Client: The target is a DUF86 domain-containing protein from Subtercola boreus.

Target sequence: MCSTPRDCAVNPEAREAERWERVDRTLEEVLDRLTQLEALGVRGRAQFDDESTLISLAAHSLLIQVGEAAKDLPEAFRSQHGQVSWKSLIGIRDRAAHLYNLIDWDVIFTTIVRDIPRDRAAVETIVRERGARPGI

Starting minibinder: RRRRRRLSPAERRARDRIFDALADYQRARLVGPSSPDDERELRRLARRLKAAIDDFLAEVEATLAAATDPDERADLEATLRFYRRNRRKL

Co-folded model of the target and the binder:
């Protein structure tokens, strides 16, 4: 909620700016998490499978974080940027966060190496384009 | 069709501490320690991660102790097994 309801109700420019700042912070978080996921995938399947590296735990945690951040974005924003697979990111987060006994590590690794780089590049483009448009 | 359990505020806070600790640990690990100072930092980050996992396990155990719903109990038990297994790798 805005720090004062009066400020939000009578100053729509300040309220709008806060909303877009939250979106941009969330996008930067998504980009950072996807970048970390991509880096884990690049290290290869052998390291992912090696329990002592904890890479699979990190990937699991990052997928939850990305999905939660994606869910926090306004639905209208997600609809306007369908080049990112928002529904897939949210869906895999739901499975990872709530179905620990059904984690399919093959699917997790495949997602990281096949799908995540595409979504990371798309989010990076969105972040760049928003930064290039002052006042948007 | 199975209902998804929501984390309590305490469980969520503890889980988020795992996420923070794990991110720091993995960043240091992926860069690779190149000095005795780096090795000491990596060990410190591992201890912080262990502590965060132990705190989360304690919260989940407390929730399990009070839970009566069989599906909820199964979810909590699976959560405990997952983090205990990973904890042992540290």
């Amino acid at each position: 909620m805005c720090s004062t309801p009066r400020d939000c109700a009578v100053n729509p420019e300040a309220r709008e700016a806060e909303r877009w700042e939250r979106v941009d912070r969330t996008l930067e978080e998504v980009l950072d998490r996807l970048t970390q996921l991509e880096a884990l995938g690049v290290r290869g399947r052998a390291q992912f499978d090696d329990e002592s590296t904890l890479i699979s735990l990190a990937a699991h945690s990052l997928l939850i974080q990305v999905g939660e951040a994606a869910k926090d974005l306004p639905e209208a924003f997600r609809s306007q940027h369908g080049q990112v697979s928002w529904k897939s990111l949210i869906g895999i987060r739901d499975r990872a966060a709530h179905l620990y006994n059904l984690i399919d590590w093959d699917v997790i690794f495949t997602t990281i190496v096949r799908d995540i780089p595409r979504d990371r590049a798309a989010v990076e483009t969105i972040v760049r384009e928003r930064g290039a448009r002052p006042g948007i | 069709r199975r209902r998804r359990r929501r984390l309590s505020p305490a469980e969520r806070r503890a889980r988020d501490r795992i996420f923070d600790a794990l991110a720091d640990y993995q960043r240091a690990r992926l860069v690779g320690p190149s000095s005795p100072d780096d090795e000491r930092e990596l060990r410190r980050l591992a201890r912080r991660l262990k502590a965060a996992i132990d705190d989360f396990l304690a919260e989940v155990e407390a929730t399990l102790a009070a839970a009566t719903d069989p599906d909820e109990r199964a979810d909590l038990e699976a959560t405990l097994r997952f983090y205990r297994r990973n904890r042992r790798k540290l």

Consultant: Every structure and binding outcome here is a computational prediction, and none comes from an assay.

Client: The first trial is L90S in the binder. Does it strengthen, weaken or preserve binding?

Consultant: It weakens it greatly, by this prediction. L90, the binder's C-terminal residue, rests against target L54, and with serine there the binder has no reliable placement on the target. A small polar side chain probably cannot replace that hydrophobic contact between leucines. The starting design remains the incumbent, the best so far.

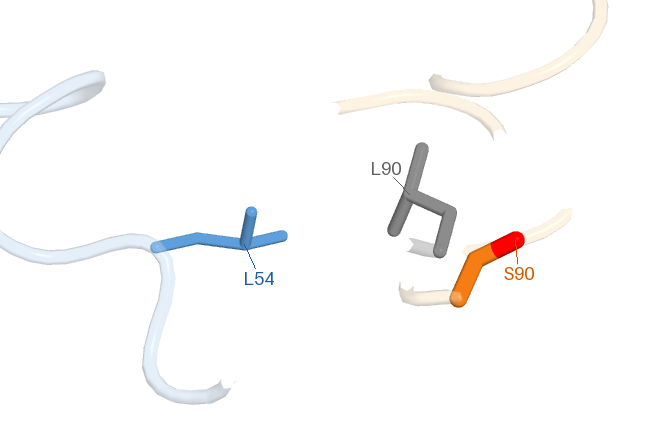
Close-up of binder mutation L90S and target L54, with the old side chain gray, the new one orange and the target residue blue. Dashes in these pictures mark polar contacts in a single prediction; some don't hold up in repeat predictions, and the text doesn't count them.

Client: Is the R27F variant predicted to improve on the incumbent?

Consultant: No, it is a large step backward. R27, in the binder's first helix, only grazes target Q36, yet phenylalanine leaves the complex without a dependable structure. So slight a contact does not explain so large a loss.

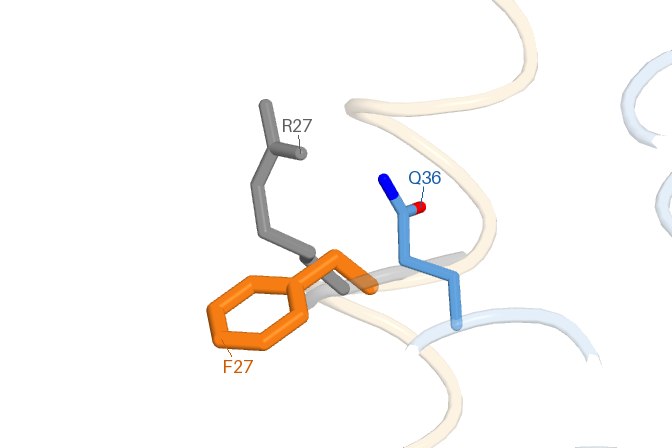
Binder mutation R27F, shown with target Q36.

Client: Is F19S a favourable change for binding?

Consultant: No, it is predicted to be very unfavourable. The F19 ring reaches from the binder's first helix to lie against target S61, I64 and Q65. The serine variant has no convincing bound arrangement, plausibly because it removes most of the surface that covers this patch.

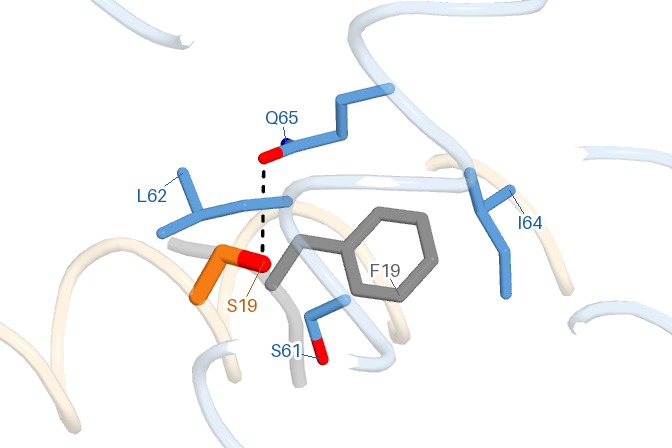
Binder mutation F19S among target S61, L62, I64 and Q65.

Client: Which way does affinity move with F19Y?

Consultant: Sharply downward, in the model. Tyrosine keeps the ring that meets target S61, I64 and Q65 and adds only a hydroxyl, but the binder can no longer be placed with confidence. The site may lack either room or a hydrogen-bond partner for that group.

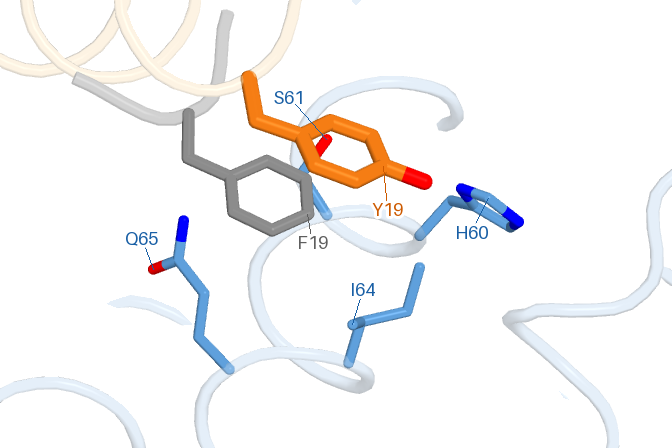
Binder mutation F19Y with target H60, S61, I64 and Q65.

Client: What is your estimate for Q26Y: stronger, weaker or unchanged binding?

Consultant: Weaker, by this estimate. Q26, in the binder's first helix, hydrogen-bonds to the backbone of target T53 and L54 and touches A58. Tyrosine gives up those bonds and lies against target L40, I55 and A58. Binder Y83 and N86 gain contacts, but binder R29 loses its bond to the target's S52 backbone and its packing against T53, and binder F82 leaves target I103. The new packing apparently cannot repay these losses.

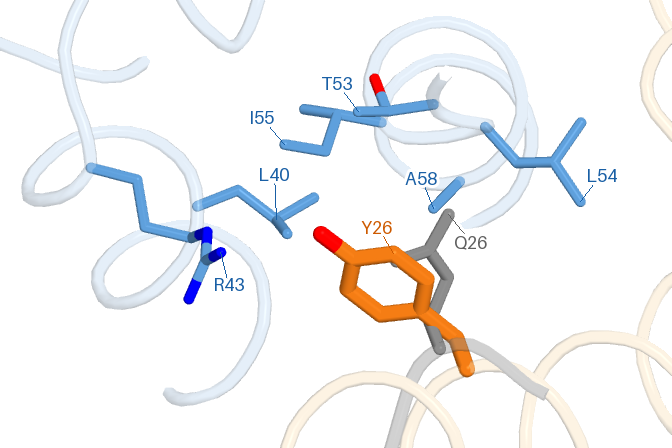
Binder mutation Q26Y with target L40, T53, L54, I55 and A58.

Client: Would R27M be an improvement on the incumbent?

Consultant: No, predicted binding is far worse. Methionine is long and flexible like arginine, but uncharged, and no trustworthy complex emerges. Since phenylalanine also fails here, the charge or polarity of binder R27 may matter in a way that its faint contact with target Q36 does not reveal.

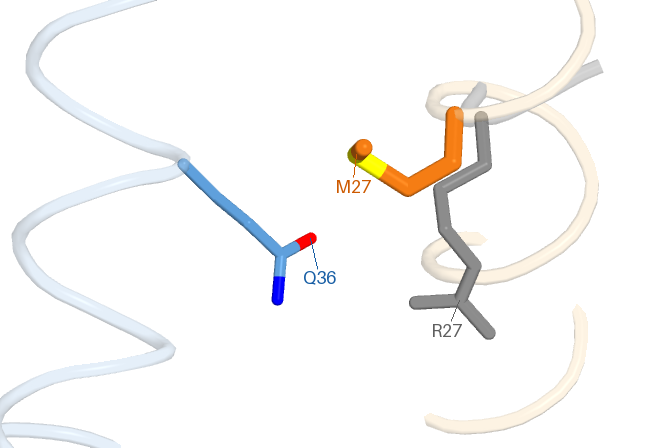
Binder mutation R27M beside target Q36.

Client: Does F19T count as a favourable mutation?

Consultant: No, it is computed to be strongly unfavourable, and the binder's placement becomes uncertain. Threonine is a little larger than serine, but probably still too short and polar to cover target S61, I64 and Q65 as the ring does.

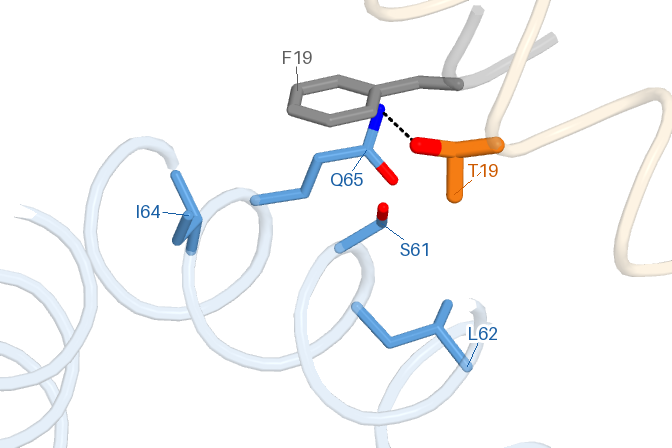
Binder mutation F19T with target S61, L62, I64 and Q65.

Client: In which direction does R15N take the affinity?

Consultant: Far downward, as modelled. R15, in the binder's first helix, forms a salt bridge with target E68. Asparagine is shorter and neutral, and the variant finds no well-defined position, which suggests that this charge pair helps hold the helix on the target.

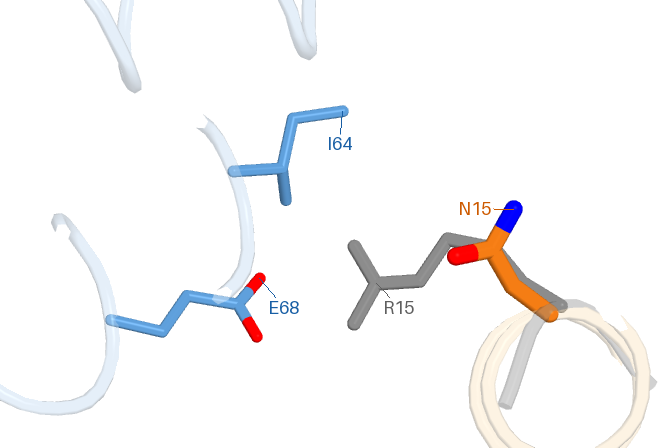
Binder mutation R15N, laid onto the incumbent's pose, with target I64 and E68.

Client: Does F82W strengthen, weaken or preserve binding?

Consultant: It weakens it, by this estimate. F82, in the binder's third helix, nestles among target L57, H60, Y100, I103 and W105. Tryptophan keeps these neighbours except I103, while binder Y83 loses target Y100 and binder D16 comes near the similarly charged target E68. The larger ring probably fits this largely hydrophobic pocket less well.

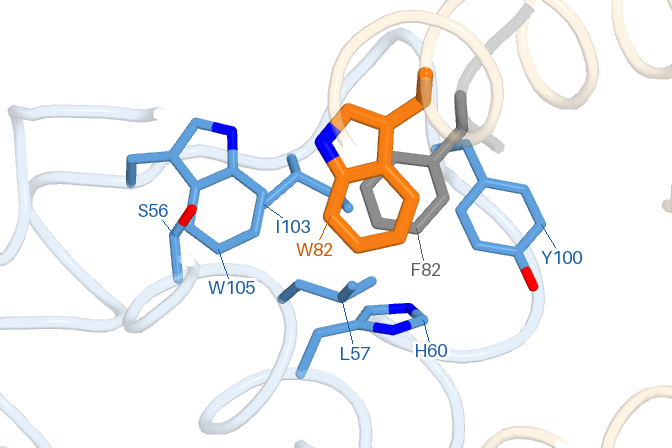
Binder mutation F82W among target L57, H60, Y100, I103 and W105.

Client: Is A23L predicted to do better than the incumbent?

Consultant: No, it is a step backward. A23, in the binder's first helix, just brushes target Q36, whereas leucine reaches target L62. Binder R27 gains a hydrogen bond to target Q36, but binder Q26 trades its bond to the target's L54 backbone for simple packing, and binder R29 stops packing against target T53. The added bulk seems to disturb the neighbouring turns of the helix.

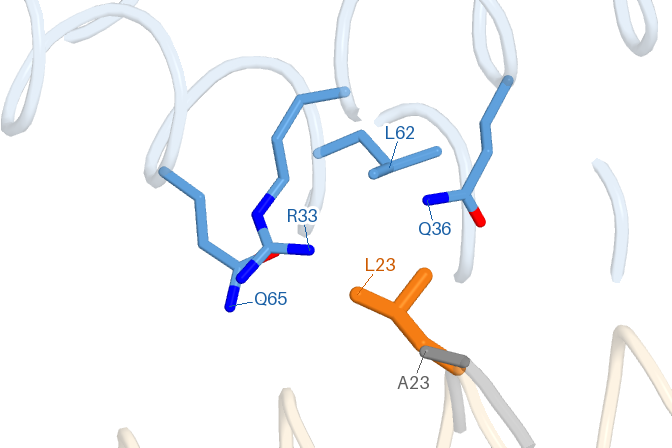
Binder mutation A23L with target R33, Q36, L62 and Q65.

Client: Is T79I favourable for binding?

Consultant: Yes, it is predicted to be very favourable, and this variant becomes the incumbent. Position 79, in the binder's third helix, lies against target Y100 with either residue. Isoleucine is branched like threonine but larger and without a hydroxyl, so it may offer the aromatic ring a better hydrophobic surface. That is an inference, since the only new contact, binder D16 near target E68, pairs like charges and does not explain a gain.

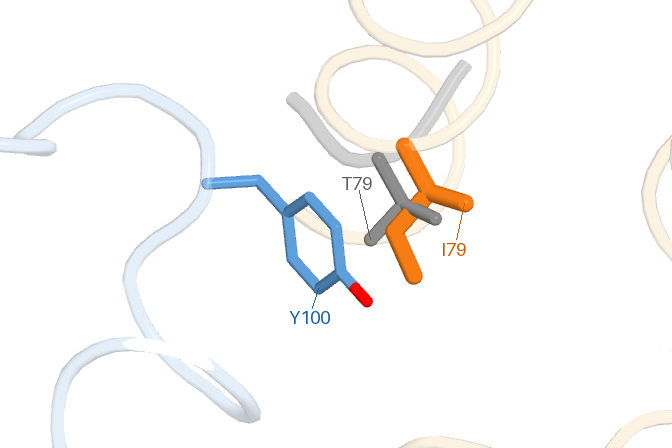
Binder mutation T79I beside target Y100.

Client: With T79I carried forward, where does affinity go with R5Y?

Consultant: Upward, in the prediction, and the incumbent becomes R5Y+T79I. R5, in the binder's N-terminal loop, has a backbone hydrogen bond with target H98 in the starting design but no stable contact in the T79I variant. Tyrosine only skims H98, and binder R6 comes close to target R93, another positive residue. Thinning a run of arginines might help, but the contacts give no clear reason.

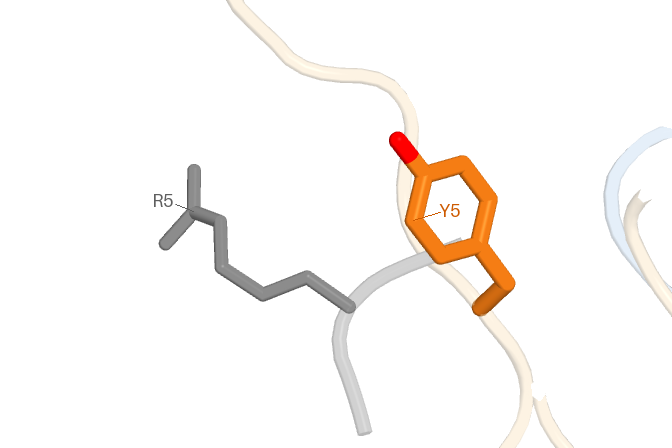
Binder mutation R5Y, with no target residue close enough to be drawn.

Client: On this incumbent, do you expect Q26Y to strengthen, weaken or preserve binding?

Consultant: To weaken it again, by this estimate. Tyrosine meets target L40 and A58 but forfeits the hydrogen bonds to the backbone of T53 and L54. Binder R6 moves away from target R93 without rescuing the variant. A loss in both backgrounds suggests that glutamine's amide suits this stretch of backbone better than a ring does.

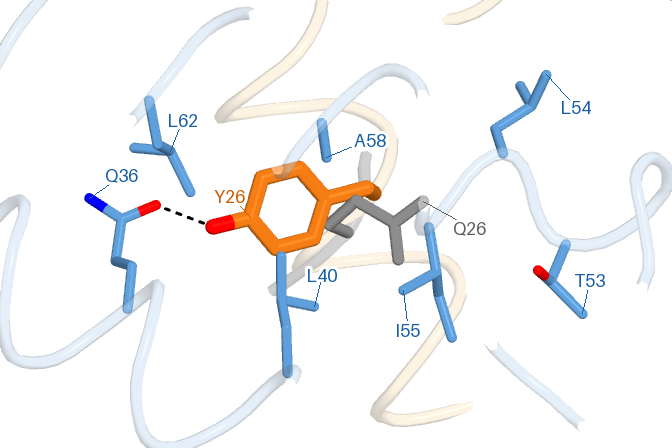
Binder mutation Q26Y with target Q36, L40, T53, L54 and A58.

Client: Is the F19L variant an improvement on the incumbent?

Consultant: No, it is predicted to be a large step backward. Leucine touches target S61, L62 and Q65 but misses I64. Binder D16, L22 and Q26 pick up contacts, yet Q26 leaves target A58, binder R29 loses its bond to the target's T53 backbone, and binder R4 leaves target L99. With serine, tyrosine and threonine also faring badly, the site appears to need both phenylalanine's shape and its nonpolar character.

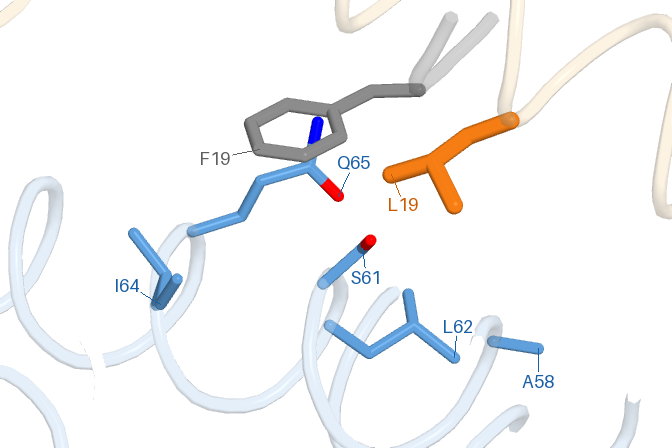
Binder mutation F19L with target A58, S61, L62, I64 and Q65.

Client: Would you call R4F favourable for binding?

Consultant: It is roughly neutral in the model, so the incumbent stays. In the binder's N-terminal loop, phenylalanine leans on target H98 and L99 just as arginine does. Binder R6 loses both its contact with target H98 and its proximity to target R93, changes that may offset each other.

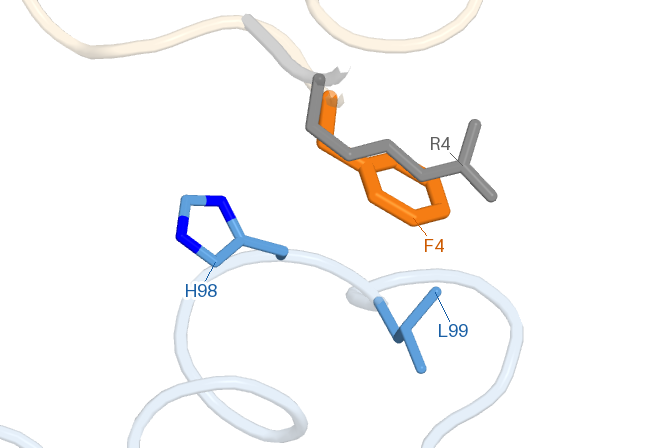
Binder mutation R4F beside target H98 and L99.

Client: Which way does affinity move with R4Y?

Consultant: Predicted affinity stays about where it is, and the mutation is not kept. Tyrosine also lies against target H98 and L99, while binder R6 loses its contact with H98. Position 4 seems able to make these contacts with either a ring or arginine's long chain, with no need for a charge.

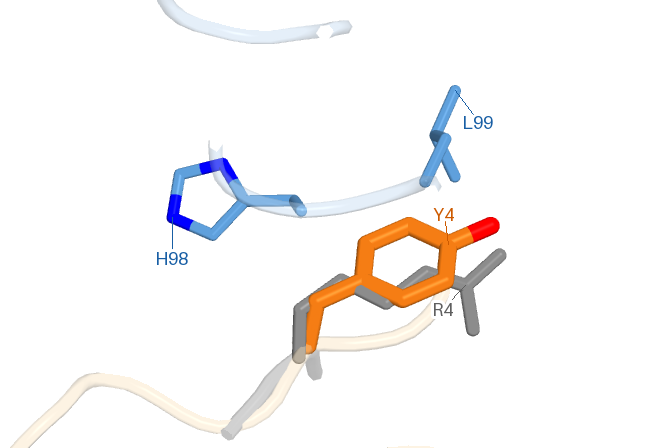
Binder mutation R4Y beside target H98 and L99.

Client: Does L22Y strengthen, weaken or preserve binding?

Consultant: It weakens it severely, as computed. L22, in the binder's first helix, fits against target L57 and A58, and the tyrosine variant has no credible docked position. A longer, rigid side chain with a polar tip is probably too much for that close hydrophobic contact.

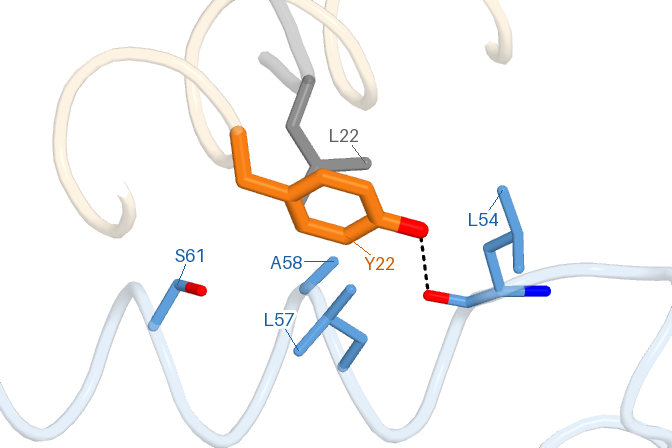
Binder mutation L22Y with target L54, L57, A58 and S61.

Client: Does K50R improve on the incumbent?

Consultant: No, predicted binding is roughly equal, and the incumbent stands. Position 50 is in the binder's second helix, where neither residue keeps up a contact with the target. Binder Y25 gains contact with target L54, and binder R6 parts from target R93 and H98. Little net effect is reasonable for a swap that keeps the charge and lies outside the interface.

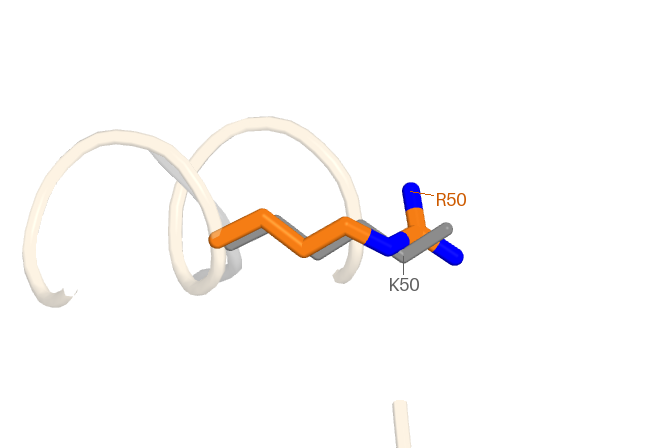
Binder mutation K50R, with no target residue near enough to be drawn.

Client: Which design is best overall?

Consultant: R5Y+T79I, which has a confidently modelled interface and is predicted to bind far better than the starting design.

Its sequence: RRRRYRLSPAERRARDRIFDALADYQRARLVGPSSPDDERELRRLARRLKAAIDDFLAEVEATLAAATDPDERADLEAILRFYRRNRRKL

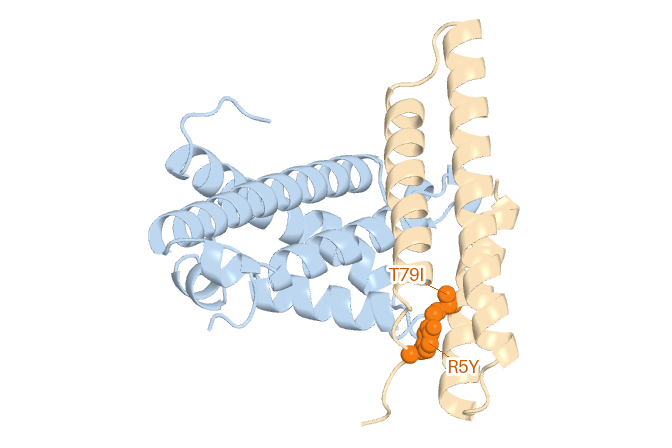
The whole final complex, with the target pale blue, the binder pale orange and the side chains changed by R5Y+T79I as orange spheres.

Client: What does this target want from a binder?

Consultant: The predictions favour an interface carried by the binder's first and third helices. On the first, they favour phenylalanine at 19 against target S61, I64 and Q65, leucine at 22 against target L57 and A58, and a small residue at 23. Around these, they favour arginine at 15 for target E68, glutamine at 26 for the target's T53 and L54 backbone, and arginine at 27, for reasons that remain unclear.

On the third helix, they favour isoleucine at 79 against target Y100 and phenylalanine at 82 in the adjoining pocket, followed by a terminal leucine at 90 against target L54. In the binder's N-terminal loop, tyrosine is preferred to arginine at 5, while position 4 tolerates aromatic rings.

They argue against replacing binder F19, adding bulk at 22, 23, 26 or 82, removing the charge at 15 or 27, and making 90 small and polar.